# Fitting a minibinder to a DUF6970 protein, one mutation at a time

The starting design is a 74-residue minibinder that lays two helices and their connecting loop across the strands and loops of its target, a DUF6970 domain-containing protein from Chloroflexota.

Target sequence, possibly a single domain: MAEWALEEVSVNQDTVIVSVFLHSTAVITVTLDGNSPTRSDDTAIPVLNYVFEAVPAGQHSIHIIDVMGNAETTSVLVDWTKPIEDIAPECLADLEVKALDNPPRSITKYQTKGETVYYVVKECCDQFSDLLGADGELIGHPDGGIAGRGDGVTIFDPTDLKGEEIWPAP

Starting binder: NRIYLEHPTPADKEREAQEVRAFAAEELARVPGGEELLKNIDELLEIAKGEQESASFYRILDGLEALVRELAAQ

A model of the two together, with the target as the first chain:
């Protein structure tokens, strides 16, 4: 029985997340085109998430190996390039227009610790939510996806925050 | 006892990786298949040195040491 299994390879824009299920205390490494992850997270054991940021557009090779010589190679396509300009917080209408093929269920503006963030919930299940910063910068994916855990590394808890829903537009 | 540096330099990482490699070589010397395991450990150590987050680097080192101890105890 293999001590680990590739669970998921997800792509959001130029971020690739490789999720590996551990059956036991396996020691593995994951590379993308021979490069180590930008970060990795084991807080969702038995699932480890390996995050590769700023991945160029094109086809890429993912390689997983362990100490025992077990290995898996797969490929992933990144077909996104950074938009012409960063989205300002008050210009989220342009983001919503660009996403009209699959409009979000909601976009909610929050103020927290002197910062503005935007929380985007997608219309259909199994899609990552997006957390955007005040200038429209993608912070991460705090939830969503098949397991509901998002990218496995971004923490956002709006429980005590008051939100202003900006989409659907009033 | 490993000292966990918040921002290990490349030289720090090389030193720590070589310590784990030396430990593995000693412990696996009499383990069946130990030469192949050590070859795989060398590859994993090279990847670990490329990890950007110090916590990820140390997690791999700690895991390798624990696995080597388990294999050597059999």
């Amino acid at each position: 029985m293999a001590e680990w299994a590739l669970e998921e390879v997800s792509v959001n824009q130029d971020t690739v997340i490789v999720s590996v299920f551990l059956h036991s205390t396996a020691v593995i490494t994951v590379t993308l085109d021979g490069n180590s992850p930008t970060r990795s997270d084991d807080t969702a054991i038995p699932v480890l998430n390996y995050v590769f940021e700023a991945v160029p557009a094109g086809q890429h090779s993912i390689h997983i190996i362990d100490v025992m010589g077990n290995a898996e190679t797969t490929s992933v396509l990144v077909d996104w390039t950074k938009p012409i300009e960063d989205i300002a917080p008050e210009c989220l209408a342009d983001l919503e227009v660009k996403a009209l093929d699959n409009p979000p269920r909601s976009i909610t503006k929050y103020q927290t610790k002197g910062e503005t963030v935007y929380y985007v919930v997608k219309e259909c299940c199994d899609q990552f939510s997006d957390l955007l910063g005040a200038d429209g910068e993608l912070i991460g994916h705090p939830d969503g996806g098949i397991a509901g855990r998002g990218d496995g590394v971004t923490i956002f808890d709006p429980t005590d925050l008051k939100g202003e829903e900006i989409w659907p537009a009033p | 006892n490993r000292i966990y540096l918040e921002h290990p330099t490349p030289a720090d990482k090389e030193r720590e990786a070589q310590e784990v490699r030396a430990f593995a070589a000693e412990e696996l010397a009499r383990v069946p298949g130990g030469e192949e395991l050590l070859k795989n450990i060398d590859e994993l150590l090279e990847i670990a040195k490329g990890e950007q987050e110090s916590a990820s680097f140390y997690r791999i080192l700690d895991g390798l040491e624990a696995l080597v101890r388990e294999l050597a105890a059999q």

On the binder's second helix, Leu37, Asn40, Ile41 and Leu44 gather around target Val67, while Glu43 and Ile47 rest on the strands. The connecting loop meets target Pro37 and Arg39, and the third helix reaches target Ser40, Val27 and Val67.

Every structure and binding outcome here is a computer prediction, not a laboratory measurement. Each variant makes one mutation in the incumbent, the best design so far.

## 1. Tryptophan in place of Leu71

Q: Any binding penalty from tryptophan in place of Leu71?

A: None; the prediction is a bonus, and this variant becomes the incumbent. Leu71, on the binder's third helix, has no consistent partner, whereas the larger tryptophan reaches target Met68. An aromatic ring against methionine plausibly explains the gain, though other contacts shift too. Binder Glu53 gains a hydrogen bond to target Ser40's backbone, binder Leu64 takes over from Leu37 and Leu67 against target Val67, and binder Glu51 eases off target Pro37.

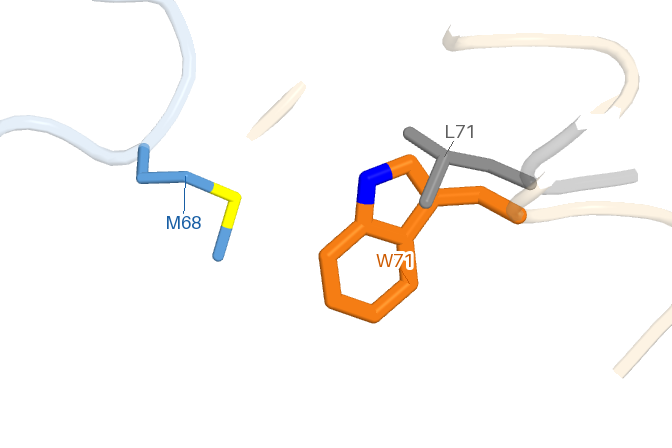
Tryptophan in place of Leu71 beside target Met68, with the old side chain gray, the new one orange and the target blue. Throughout, dashed lines are the polar contacts of just the one model drawn; the text counts only contacts that most of the models share.

## 2. Tyrosine in place of Arg59

Q: Does tyrosine in place of Arg59 gain or lose affinity?

A: It loses a great deal of predicted affinity. In the incumbent, this third-helix arginine lies against target Leu48; with tyrosine, the binder cannot be placed reliably. A rigid ring may not fit where a flexible, charged chain does.

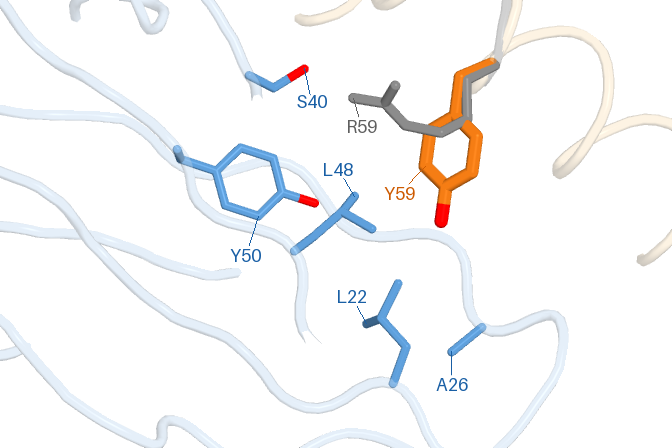
Tyrosine in place of Arg59, overlaid on the incumbent's pose, with target Ser40, Leu48 and Tyr50.

## 3. Threonine in place of Ile60

Q: Is a colleague right that threonine in place of Ile60 weakens binding?

A: No, predicted binding is comparable, and the incumbent stays. This third-helix isoleucine only grazes target Val27, Ile28 and Thr29, and threonine still brushes the first two, so there is probably little to lose. New contacts elsewhere, including binder Arg59 against target Asp42, bring no net benefit.

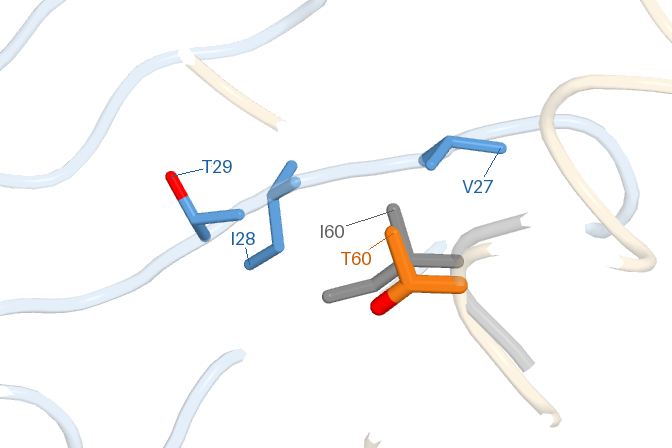
Threonine in place of Ile60, with target Val27, Ile28 and Thr29.

## 4. Isoleucine in place of Glu43

Q: With isoleucine in place of Glu43 as the only difference, would binding remain the same?

A: No, it is predicted to fall sharply. The second-helix glutamate rests on target Ile65, which looks like a natural partner for isoleucine, yet the variant has no convincing docked position. Glutamate's charge or its unbranched stem may matter here.

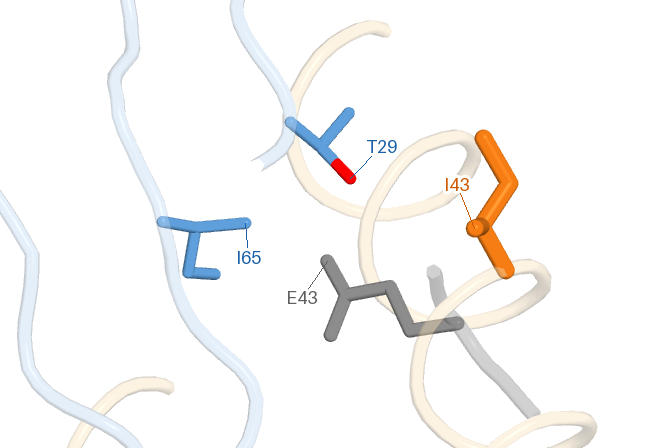
Isoleucine in place of Glu43, with target Thr29 and Ile65.

## 5. Aspartate in place of Gln52

Q: Would the variant with aspartate in place of Gln52 bind better or worse?

A: Far worse, by prediction, with no dependable pose. This binder loop glutamine only skims target Ser36, Pro37 and Thr38, so its contacts don't explain such a large loss.

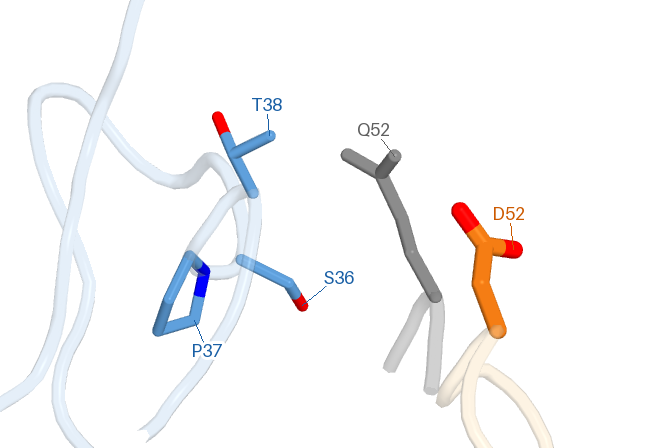
Aspartate in place of Gln52, with target Ser36, Pro37 and Thr38.

## 6. Methionine in place of Trp71

Q: What affinity change is expected from methionine in place of Trp71?

A: A predicted decrease. The binder's tryptophan covers target Met68, and without it the placement becomes uncertain. Leucine and methionine both trail tryptophan, suggesting that the broad ring offers more than hydrophobicity alone.

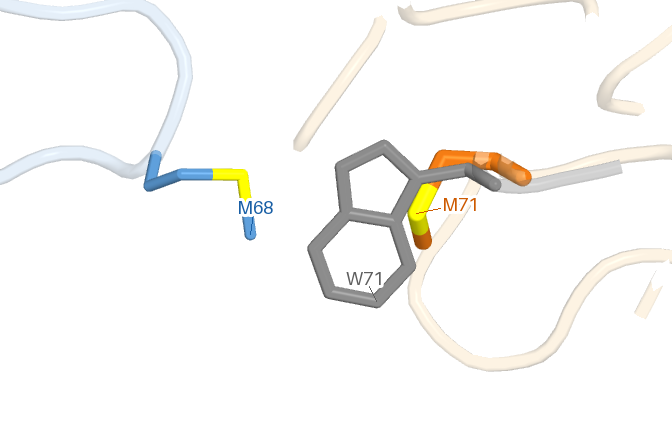
Methionine in place of Trp71, with target Met68.

## 7. Valine in place of Ser56

Q: Any binding penalty from valine in place of Ser56?

A: Yes, a heavy predicted penalty. This third-helix serine hydrogen-bonds to target Ser40. Valine removes the hydroxyl and adds branched bulk, either of which could explain why no clear binding mode emerges.

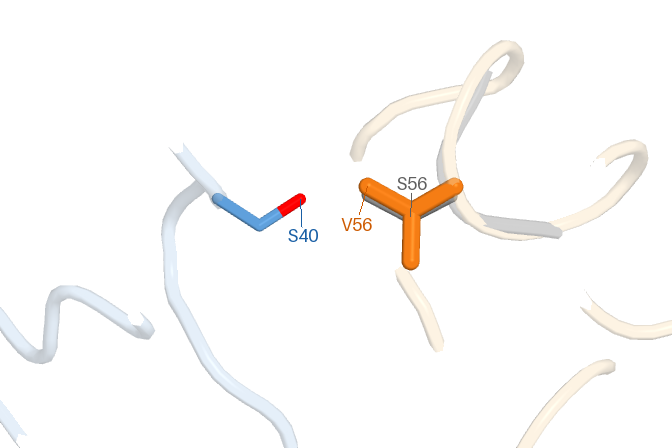
Valine in place of Ser56, overlaid on the incumbent's pose, with target Ser40.

## 8. Phenylalanine in place of Asn40

Q: Does phenylalanine in place of Asn40 gain or lose affinity?

A: It loses heavily in the prediction. The second-helix asparagine nestles against target Val67 and hydrogen-bonds to its backbone. Phenylalanine's ring cannot supply that bond and may crowd the target loop; the variant has no trustworthy pose.

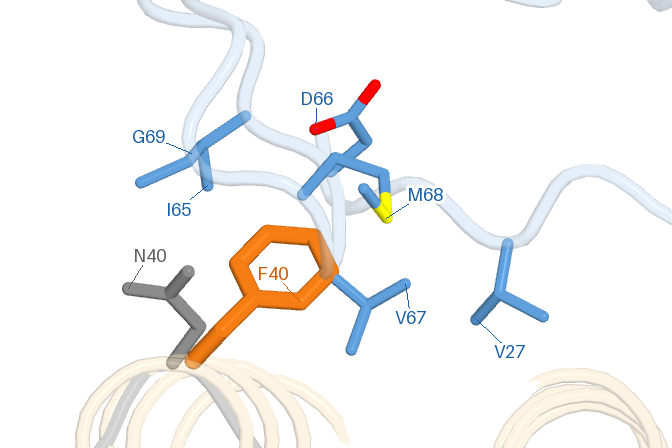
Phenylalanine in place of Asn40, overlaid on the incumbent's pose, with target Val27 and Ile65 through Gly69.

## 9. Aspartate in place of Glu53

Q: Is a colleague right that aspartate in place of Glu53 weakens binding?

A: Yes, modelled binding is weaker, and the docking is uncertain. From the binder's loop, glutamate lies along target Arg39 and hydrogen-bonds to target Ser40's backbone. Aspartate keeps the charge but is one carbon shorter, so reach seems to matter.

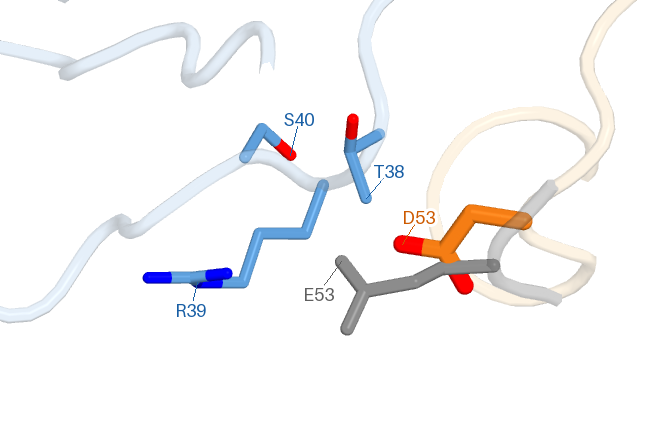
Aspartate in place of Glu53, with target Thr38, Arg39 and Ser40.

## 10. Lysine in place of Asn40

Q: With lysine in place of Asn40 as the only difference, would binding remain the same?

A: No, computed binding drops steeply, leaving no settled pose. Lysine can donate hydrogen bonds, but is probably too long to copy asparagine's link to target Val67's backbone. Together with phenylalanine, it suggests a site suited to a compact polar group.

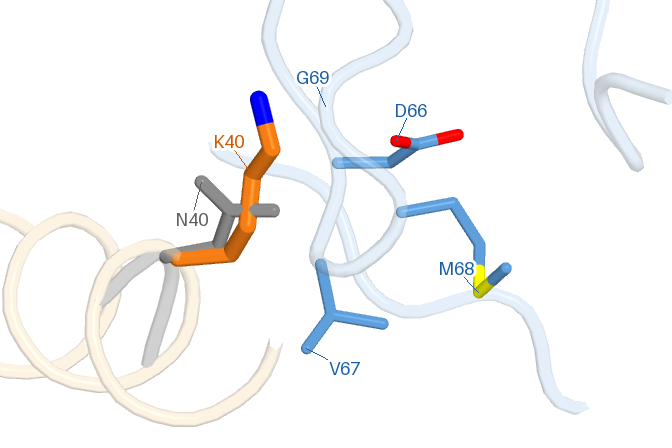
Lysine in place of Asn40, overlaid on the incumbent's pose, with target Asp66 through Gly69.

## 11. Glutamine in place of Glu51

Q: Would the variant with glutamine in place of Glu51 bind better or worse?

A: Much worse, the prediction says, and its placement is unresolved. This binder loop glutamate only brushes target Ser36 and Pro37, too little to explain the result. Glutamine has nearly the same shape, which points to the missing charge.

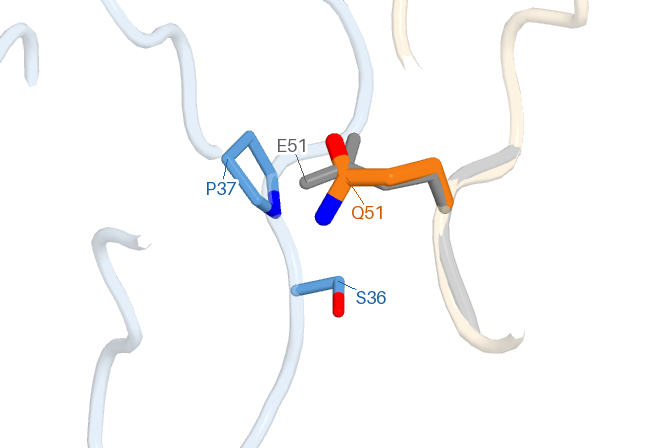
Glutamine in place of Glu51, overlaid on the incumbent's pose, with target Ser36 and Pro37.

## 12. Threonine in place of Glu53

Q: What affinity change is expected from threonine in place of Glu53?

A: A large predicted decrease, with no reliable docking. Threonine has neither the length nor the charge that glutamate presents to target Arg39 and Ser40. It fares worse than aspartate, suggesting that both properties count.

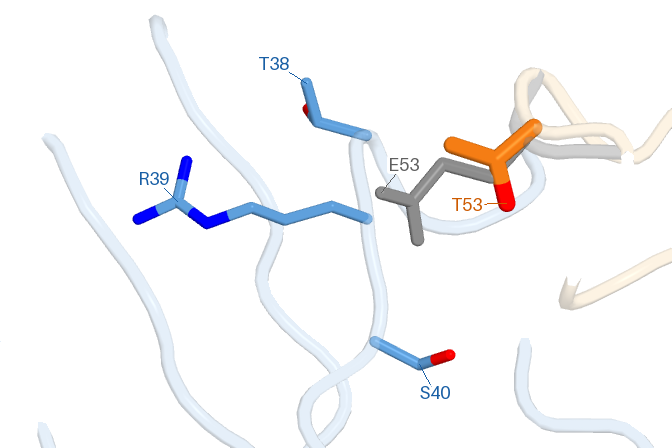
Threonine in place of Glu53, overlaid on the incumbent's pose, with target Thr38, Arg39 and Ser40.

## 13. Phenylalanine in place of Leu67

Q: Any binding penalty from phenylalanine in place of Leu67?

A: None; it brings a large predicted bonus. The third-helix leucine touches target Val27, whereas phenylalanine settles against target Val67 and Met68. Its ring, one helical turn from binder Trp71, probably covers this hydrophobic loop more fully. The new incumbent carries both aromatics.

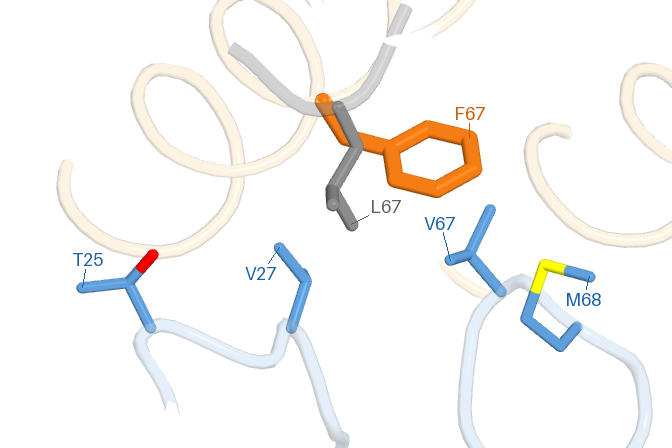
Phenylalanine in place of Leu67, with target Thr25, Val27, Val67 and Met68.

## 14. Arginine in place of Tyr4

Q: Does arginine in place of Tyr4 gain or lose affinity?

A: It loses predicted affinity. At this loop position near the binder's N-terminus, neither residue consistently touches the target, so contacts offer no explanation.

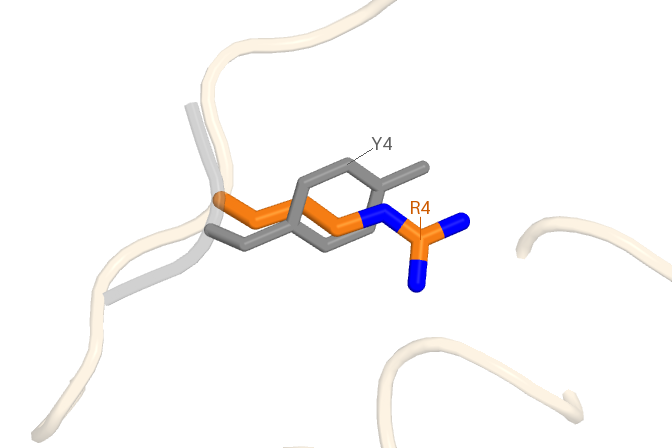
Arginine in place of Tyr4, with no target residue close enough to draw.

## 15. Isoleucine in place of Leu37

Q: Is a colleague right that isoleucine in place of Leu37 weakens binding?

A: No, computed binding is comparable, and leucine stays. This second-helix residue trades packing against target Met68 for a glancing touch on target Val67. Binder Phe67 and Trp71 already cover that methionine, perhaps making the lost contact dispensable.

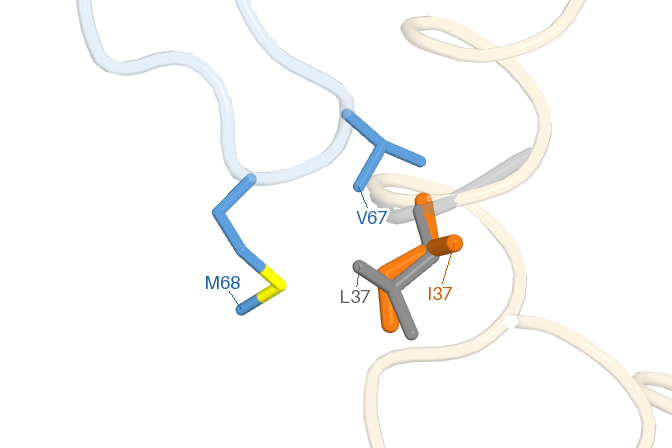
Isoleucine in place of Leu37, with target Val67 and Met68.

## 16. Lysine in place of Glu51

Q: With lysine in place of Glu51 as the only difference, would binding remain the same?

A: No, it is predicted to plunge, and no credible pose remains. Glutamate's light contact with target Ser36 and Pro37 again explains little. Both neutralizing and reversing the charge are costly, so this loop position appears to need an acid.

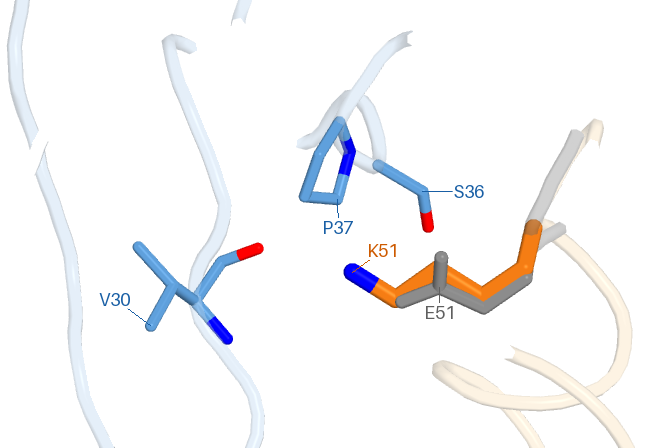
Lysine in place of Glu51, overlaid on the incumbent's pose, with target Val30, Ser36 and Pro37.

## 17. Asparagine in place of Ile47

Q: Would the variant with asparagine in place of Ile47 bind better or worse?

A: Far better, by prediction, and it becomes the incumbent. The second-helix isoleucine lies against target Thr29, Thr31 and Ile65, with its backbone hydrogen-bonded to target Ser36. Asparagine gives up target Ile65, keeps the rest and adds a hydrogen bond to target Thr29, whose hydroxyl likely favors a polar partner.

Elsewhere, binder Leu37, Glu51 and Ile60 close onto target Val67, Pro37 and Thr29 respectively, while binder Leu64 leaves target Val67.

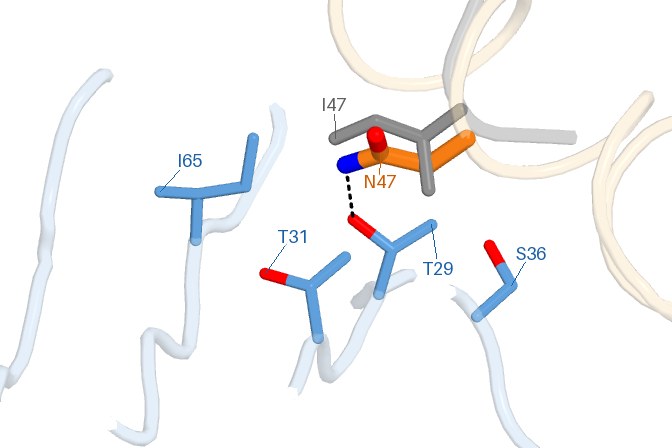
Asparagine in place of Ile47, with target Thr29, Thr31, Ser36 and Ile65.

## 18. Aspartate in place of Asn47

Q: What affinity change is expected from aspartate in place of Asn47?

A: None to speak of is predicted, so asparagine stays. Aspartate keeps the same packing and the hydrogen bonds to target Thr29 and Ser36. Size and hydrogen bonding seem to matter more here than charge.

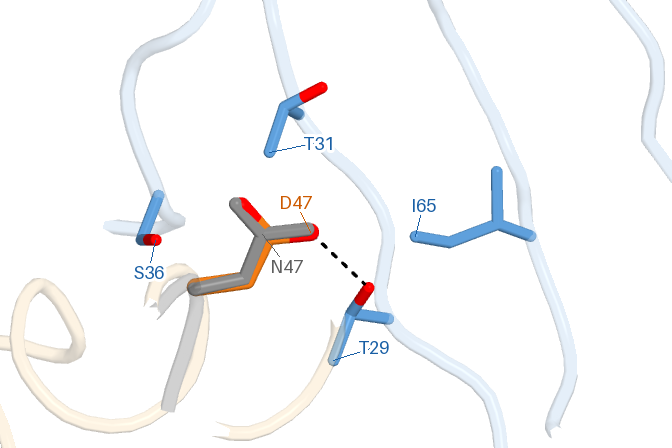
Aspartate in place of Asn47, with target Thr29, Thr31, Ser36 and Ile65.

## What this target wants

The best design carries tryptophan in place of Leu71, phenylalanine in place of Leu67 and asparagine in place of Ile47. It is predicted to bind far better than the start, with a confidently modelled interface.

Final binder: NRIYLEHPTPADKEREAQEVRAFAAEELARVPGGEELLKNIDELLENAKGEQESASFYRILDGLEAFVREWAAQ

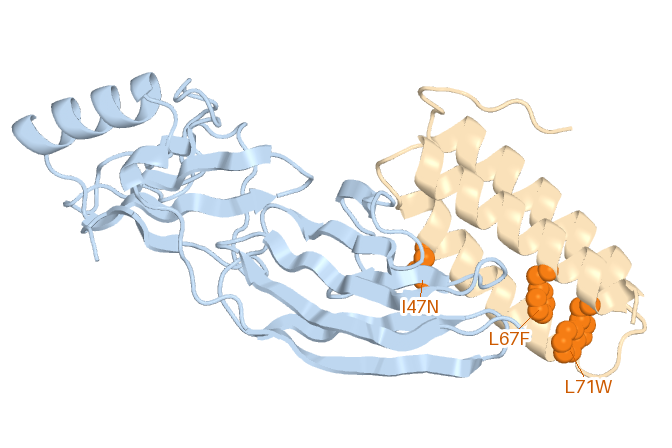
The final complex, with the target pale blue, the binder pale orange and the side chains that differ from the start as orange spheres.

The predictions favor hydrophobic cover for the target's Val67 and Met68 loop, especially from aromatic rings at binder positions 67 and 71. Binder Ile41, Leu44 and Leu64 pack on or near that patch, though they go untested, and position 37 accepts leucine or isoleucine.

Around that patch, they favor closely matched polar groups. Binder Asn40 meets target Val67's backbone, asparagine or aspartate at binder position 47 meets target Thr29, and binder Ser56 meets target Ser40. Binder Glu53 supplies a long acidic side chain beside target Arg39.

They argue against putting bulky residues at binder position 40, replacing binder Glu43 or Ser56 with branched hydrophobics, shortening Glu53 or removing Glu51's negative charge. The binder's Tyr4, Gln52 and Arg59 are also best kept on present evidence: even a residue with little visible contact can matter to predicted binding.